Reading a minibinder interface on an HPt domain

A histidine, the kind of residue that gives histidine phosphotransfer (HPt) domains their name, sits in the largely helical site studied here. The target is an HPt domain-containing protein from a Crocinitomicaceae bacterium, and the binder is a 72-residue minibinder.

Target sequence, possibly one domain of the full protein: MSGNDQEFINEFLQLFIKNNREYLKEMNQAFELKNWAQVKFCAHKIKPSIMVIHAEALNQPILDLNEFAGKQENLEKIPSLMGLLNTKLPVIFNALKDEIK

Starting binder: SPLEGFYKKLAEEGIGSEKDAEEIKGKFLYAAENPDEASPEELREAIEFVEKLLEESPTESLRLMLEYLKSA

The two are predicted to dock like this:
């Protein structure tokens, strides 16, 4: 791998982790305030990140969170979805951080 | 493999499966790290996958990745 390729991978991973941590934080704040439009927005921004790294156990949870918050249906299921994301996303971020040189 | 440890960790945490990690799920990031080793078909598939994700939800990091893959 050339120096440009490693530099790109580092930049991609740093940006990926930073942005998704920020959206997760914003989503938790929105959830505490019952701001469902903002929960939908944050879930929408996190969704492609989950899909591009193939974190399959999170595919349906992030889709459900986006749909339930967006339609304001099944709101009683949102706390468990948030709990799952708050448990598993930091694992992903830490594992990706180990790939940064 | 550069990402073998990452996907093994995801499987251990119940986020993905070890089979997917070995056969399917690392190829996008592997192609990004090793564009000279990816076939033209693998690069095209990676580009199309990222393009589809960006159409649904624009994200800064994936735009960066798309430009990188297209420059390979």
């Amino acid at each position: 791998m050339s120096g440009n390729d490693q530099e790109f991978i580092n930049e991609f991973l740093q940006l990926f982790i930073k942005n998704n941590r920020e959206y997760l934080k914003e989503m938790n704040q929105a959830f505490e305030l019952k701001n469902w439009a903002q929960v939908k927005f944050c879930a929408h921004k996190i969704k492609p990140s989950i899909m591009v790294i193939h974190a399959e156990a999170l595919n349906q949870p992030i889709l459900d969170l986006n749909e339930f918050a967006g339609k304001q249906e099944n709101l009683e299921k949102i706390p468990s979805l948030m709990g799952l994301l708050n448990t598993k996303l930091p694992v992903i971020f830490n594992a990706l951080k180990d790939e940064i040189k | 493999s550069p990402l073998e440890g990452f996907y093994k960790k995801l499987a251990e945490e119940g986020i993905g499966s070890e089979k997917d990690a070995e056969e399917i799920k690392g190829k996008f990031l592997y192609a990004a790290e090793n564009p000279d080793e990816a076939s033209p078909e693998e690069l095209r598939e990676a580009i199309e996958f990222v393009e589809k994700l960006l159409e649904e939800s624009p994200t800064e990091s994936l735009r960066l990745m798309l430009e990188y893959l297209k420059s390979a």

All structures and outcomes here are computed predictions, and none comes from a laboratory measurement. Each variant is made from, and compared with, the best design up to that point, called the parent.

Q: Binder Gly14 lies in a loop and just grazes the target's Ala57. What does G14L do?

A: The variant ranks far lower, and the parent stays. The complex cannot be placed reliably, so Leu14 has no contacts to interpret. Glycine allows backbone angles that leucine resists, and this loop may need them to position the binder's neighboring Ile15.

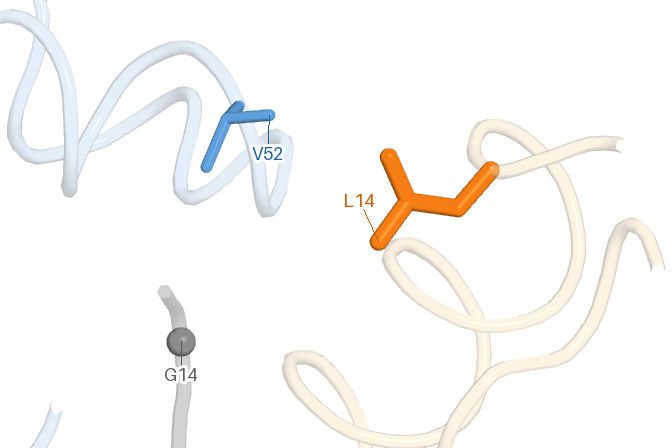
G14L is overlaid on the parent's pose near target Val52, with the old side chain gray, the new one orange and the target's residues blue. Dashes in these pictures mark polar contacts in a single prediction; only those that persist from model to model count as bonds in the text.

Q: Binder Lys9, in helix 1, brushes target Val91 and Ala95. Binder Glu60, in helix 5, rests against target Leu15 and hydrogen-bonds to Asn19. How do K9F and E60R fare together?

A: The pair is computed to be strongly unfavorable and is dropped. No dependable binding geometry emerges. Arginine may disrupt the bond to Asn19, or phenylalanine may be too bulky for its spot, but the two effects cannot be separated.

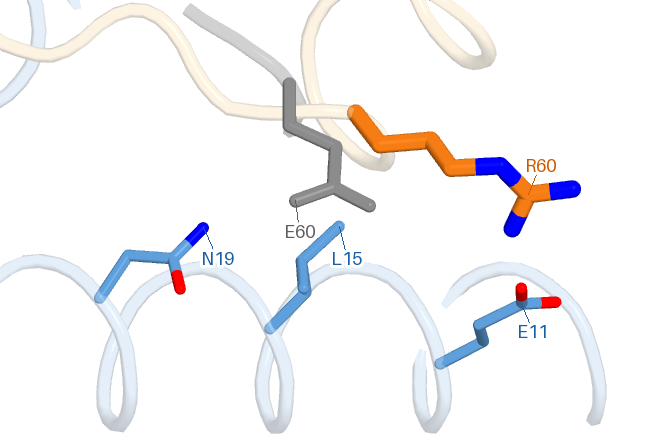
E60R is laid onto the parent's pose beside target Glu11, Leu15 and Asn19.

Q: Binder Asp36 is a loop residue with no lasting contact with the target. What follows from D36K?

A: This variant is predicted to bind more tightly and becomes the parent. Lys36 makes only glancing contact with target Asp5. Replacing a negative charge with a positive one near that acid probably improves the electrostatics, even without a salt bridge.

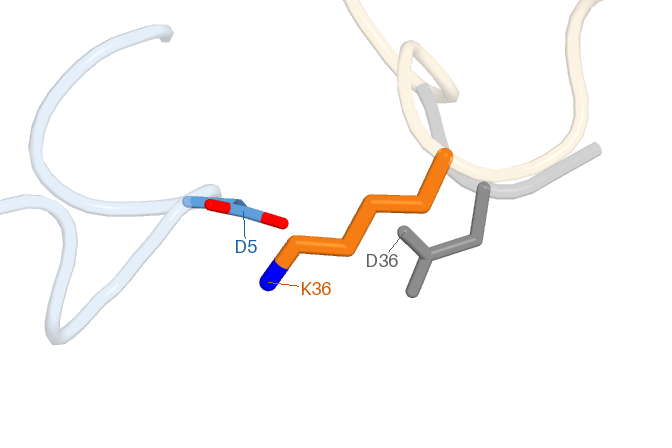
D36K is shown with target Asp5.

Q: Binder Ser17, in a loop, has no steady partner on the target. Binder Glu56, in helix 4, forms a backbone hydrogen bond with target His44 and a salt bridge with Lys47. What happens with S17N and E56A?

A: The result is far inferior by the score, so neither edit is kept. Its position on the target is uncertain. Alanine cannot form the salt bridge, which is a plausible cause, although Asn17 could also disturb its loop.

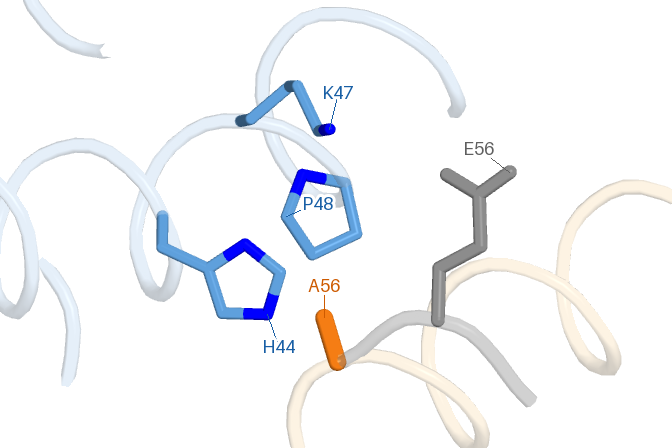
E56A is superimposed on the parent's pose with target His44, Lys47 and Pro48.

Q: In binder helix 5, Ser61 nestles against target Phe12, Leu15 and Phe16, while Leu62 meets target Phe12, Pro48 and Val52. What is the effect of S61K with L62V?

A: Binding is predicted to be weaker, and the parent stands. The binder shifts, leaving Lys61 against target Glu11 and Val62 only grazing Leu15. Binder Phe49 picks up target Phe12, Phe16 and Ser49, but binder Leu53 loses Pro48 and Met51, and binder Leu29 loses Ile53. A long, charged side chain probably fits poorly in the serine's hydrophobic niche, and the shorter valine may add to the problem.

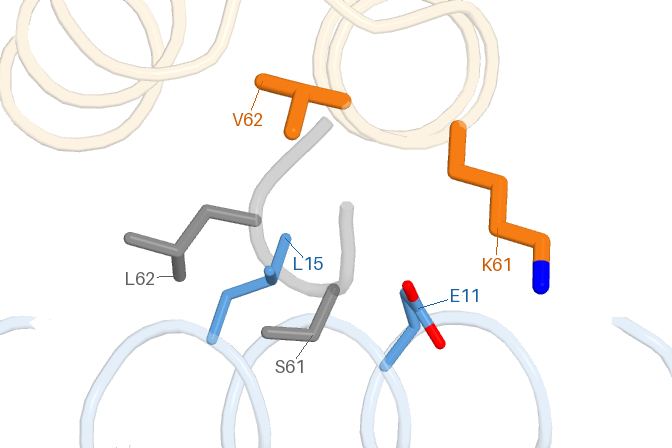
S61K and L62V appear with target Glu11 and Leu15, the old binder laid onto the new pose.

Q: Binder Lys27, in a loop, leans on target His54. How does K27M compare?

A: It ranks lower and is set aside. The modelled complex is too uncertain to give contacts for Met27. Methionine keeps much of lysine's length, so the charged tip may matter, but the contacts do not settle this.

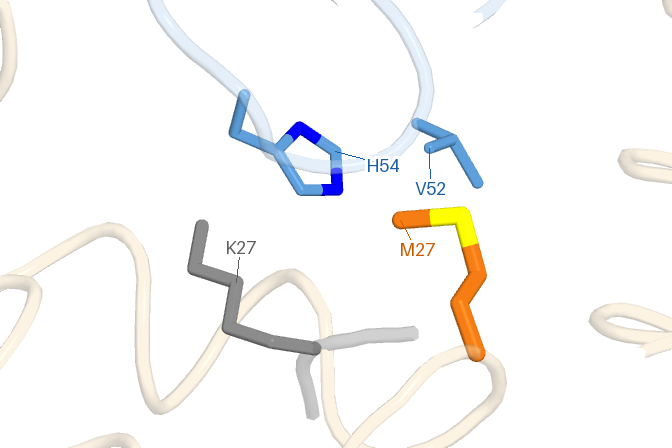
K27M is overlaid on the parent's pose near target Val52 and His54.

Q: In binder helix 3, Phe28 touches target Val52 and Leu29 touches target Ile53. What comes of F28Y and L29S?

A: These edits are computed to be unfavorable and are not carried forward. Tyr28 still reaches Val52, but Ser29 loses hold of the target. Binder Tyr7 also loses its hydrogen bond to the Ile53 backbone, while binder Phe6 gains target Ile92. Removing leucine's hydrophobic cover from Ile53 is the likelier cost, though neither edit is tried alone.

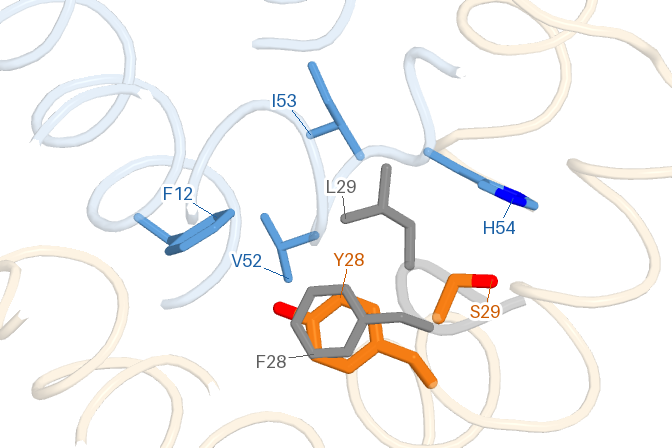
F28Y and L29S are shown among target Phe12, Val52, Ile53 and His54.

Q: Binder Tyr7, in helix 1, lies against target Ile53 and hydrogen-bonds to its backbone. Binder Gly16, in a loop, makes no regular target contact. What do Y7R and G16Y do?

A: The variant is inferior by the score, leaving the parent in place. Tyr16 reaches target His54, but Arg7 finds no stable partner. Binder Pro2, Leu3 and Phe6 gain contacts near the target's ends, whereas binder Ile15 loses Leu58 and Val91, and binder Leu62 loses Phe12. Arginine apparently cannot replace the tyrosine's ring and hydroxyl, and losing the glycine may also strain the loop.

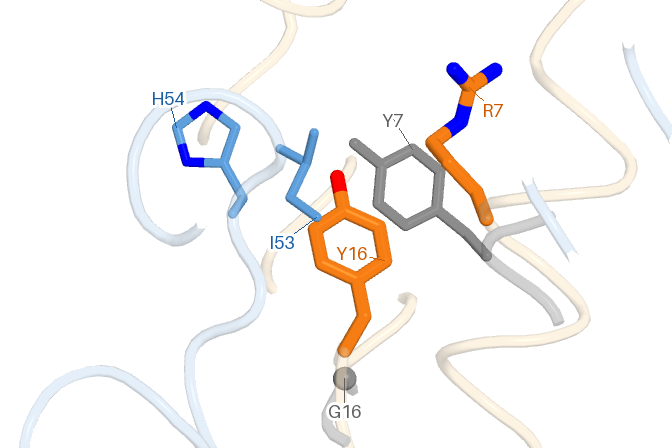
G16Y and Y7R are shown with target Ile53 and His54.

Q: Binder Ile15, in a loop, tucks among target Ala55, Leu58, Lys88, Val91 and Ile92, and its backbone hydrogen-bonds to that of target Glu56 and Ala57. What is the outcome of I15N?

A: Much weaker binding is predicted, and the edit is discarded. The binder no longer has a trustworthy placement. Asparagine is similar in size but polar, so burying it in this mostly hydrophobic pocket is probably costly.

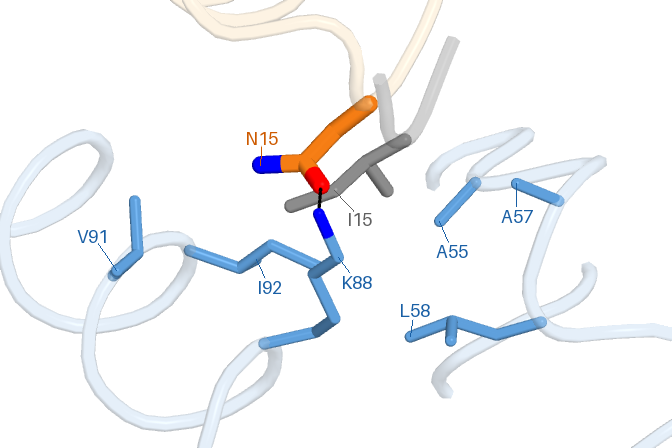
I15N is shown with target Ala55, Ala57, Leu58, Lys88, Val91 and Ile92.

Q: Binder Lys9 skims target Ala95, and binder Glu33, in helix 3, skims target Ile9. How do K9I and E33F perform?

A: The pair is computed to be favorable, and both edits enter the parent. The binder's Ile9 settles against Ala95, and Phe33 covers the target's Ile9 and Leu13. Binder Leu3 gains target Glu99, and binder Phe6 replaces Leu10 against target Ile92. Each edit puts a nonpolar side chain where a charge faced hydrophobic surface, which likely helps, but neither can claim the credit alone. The earlier variant with K9F shows that a hydrophobe at position 9 is no guarantee.

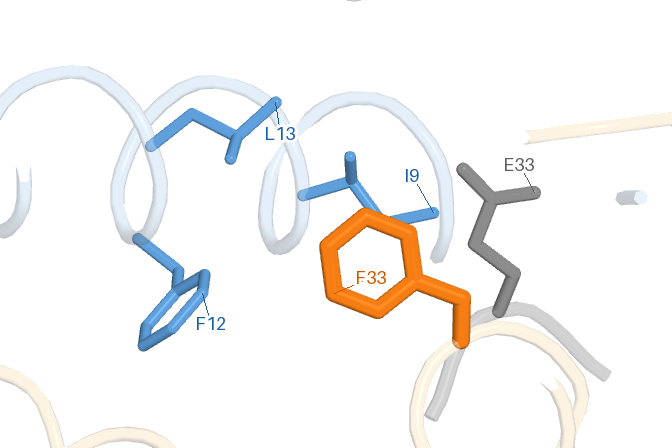
E33F is shown with target Ile9, Phe12 and Leu13.

Q: Binder Ile24 sits in a loop without any persistent target contact. What does I24G do?

A: The variant ranks far higher and takes over as parent. Gly24 does not engage the target either. Elsewhere, binder Phe33 gains target Phe8, binder Met65 gains Val52, and binder Phe49 moves from Val52 to Met51. Binder Leu3 loses its backbone bond to target Glu99, and binder Asp20 is no longer close to the like charge of target Glu56. The effect appears indirect: glycine may let the loop relax so that the helices seat better.

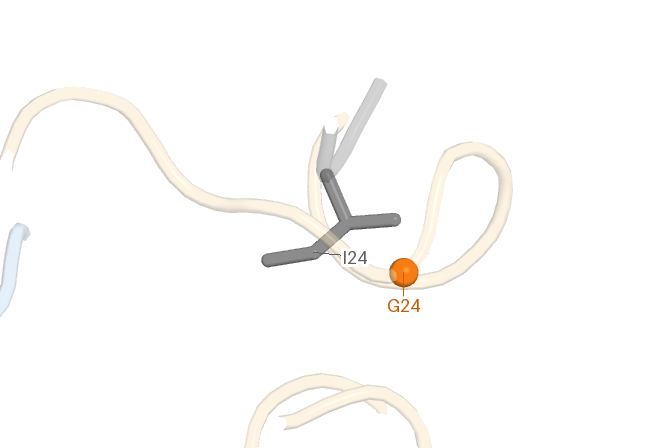
I24G is shown with no target residue near enough to draw.

Q: Binder Phe6, in helix 1, fits against target Ile53, Ile92, Ala95 and Leu96. What results from F6G?

A: This edit is computed to be highly unfavorable, and the parent is retained. Gly6 merely brushes Ala95. Binder Ile15 gains target Val91, but binder Phe33 loses Leu13. Removing the ring probably leaves a hydrophobic hollow unfilled, and glycine may also loosen the helix.

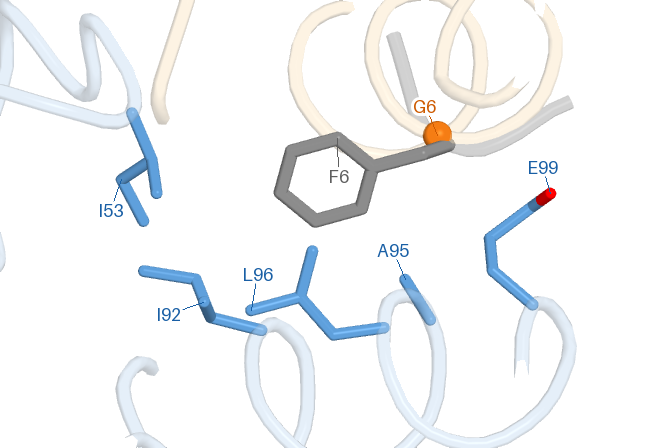
F6G is shown with target Ile53, Ile92, Ala95, Leu96 and Glu99.

Q: Binder Ser61 still sits against target Phe12, Leu15 and Phe16. How does S61I fare?

A: It is predicted to bind more weakly and is not adopted. Ile61 touches the same residues, but binder Leu53 loses target Val52, and binder Asp20 again approaches target Glu56. Together with the Lys61 variant, this suggests that space is tight here, even for a hydrophobic side chain.

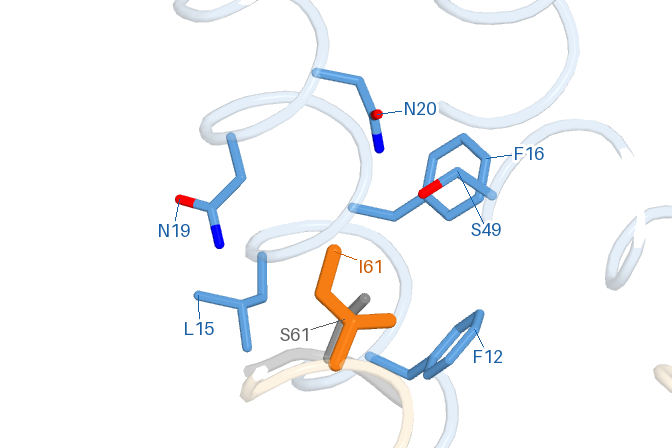
S61I is shown with target Phe12, Leu15, Phe16, Asn19, Asn20 and Ser49.

Q: Binder Phe49, in helix 4, contacts target Met51. Binder Tyr68, in helix 5, lies against target Asp5 and Phe8 and hydrogen-bonds to Asp5. What do F49Y and Y68R bring?

A: The variant is superior by the score and becomes the parent. Tyr49 keeps Met51, while Arg68 keeps both of its neighbors and forms a salt bridge with Asp5. This comes despite binder Phe6 losing target Ile53 and binder Asp20 nearing target Glu56. The charge pair is an appealing explanation, but Tyr49 may contribute too.

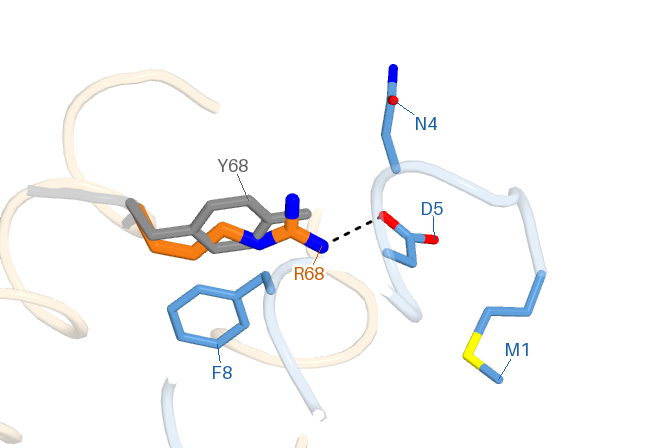
Y68R is shown with target Met1, Asn4, Asp5 and Phe8.

Q: Binder Ala32, in helix 3, rests against target Phe8. What is the effect of A32G?

A: It ranks much lower, so alanine stays. Gly32 hardly reaches Phe8. Binder Met65 gains that ring and binder Phe6 regains target Ile53, but binder Leu64 loses Phe8, binder Lys27 loses His54, and binder Pro2 loses Met1. The methyl group probably both fills a small gap and steadies the helix.

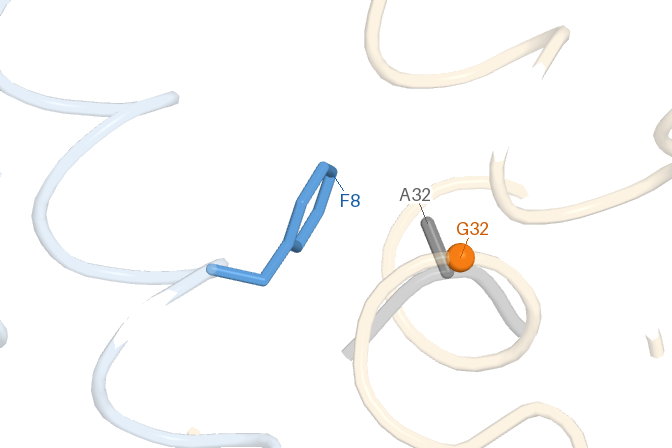
A32G is shown with target Phe8.

Q: Binder Tyr7 still touches target Ile53 and bonds to its backbone, and binder Phe28 touches target Val52. How do Y7E and F28M compare?

A: Weaker binding is predicted, and both edits are left behind. Met28 keeps Val52, but Glu7 makes no lasting contact. New contacts from binder Leu3, Phe6 and Leu10, and the easing of binder Asp20 away from target Glu56, do not compensate. Since arginine also loses contact at position 7, the missing tyrosine is a likely cause, although it is never replaced alone.

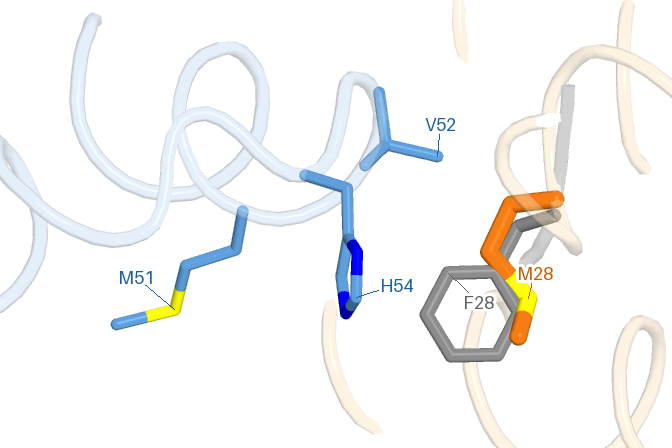
F28M is shown with target Met51, Val52 and His54.

The best design overall carries K9I, I24G, E33F, D36K, F49Y and Y68R. It ranks far higher than the starting binder, and its interface is predicted with confidence.

Final binder: SPLEGFYKILAEEGIGSEKDAEEGKGKFLYAAFNPKEASPEELREAIEYVEKLLEESPTESLRLMLERLKSA

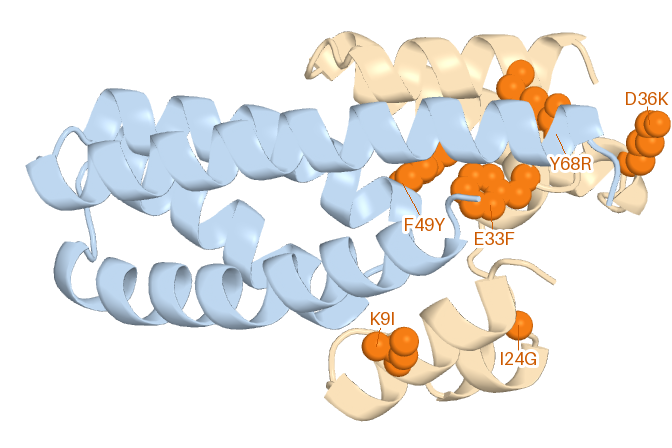
The whole final complex is shown with the target pale blue, the binder pale orange and the side chains that differ from the start as orange spheres.

For this target, the predictions favor hydrophobic anchors matched to the available space. Binder Phe6 supplies a ring against target Ile92, Ala95 and Leu96, and binder Ile15 fills the pocket by target Ala55 and Leu58. Around the target's Phe8, Ile9, Phe12 and Leu13, they favor a small alanine at binder position 32 and, with less certainty, an aromatic ring at 33. Binder position 61 appears to need a small side chain, and glycine is preferred at loop positions 14 and 24.

The favored designs also place positive charge near target Asp5, through binder Lys36 and Arg68, and keep binder Lys27 beside target His54. Evidence from paired edits supports keeping binder Tyr7 and Leu29 against target Ile53, along with binder Glu56, Glu60 and Leu62. The predictions argue against a polar residue at binder position 15, bulk at 14 or 61, a charge at 7, and glycine at helical positions 6 and 32.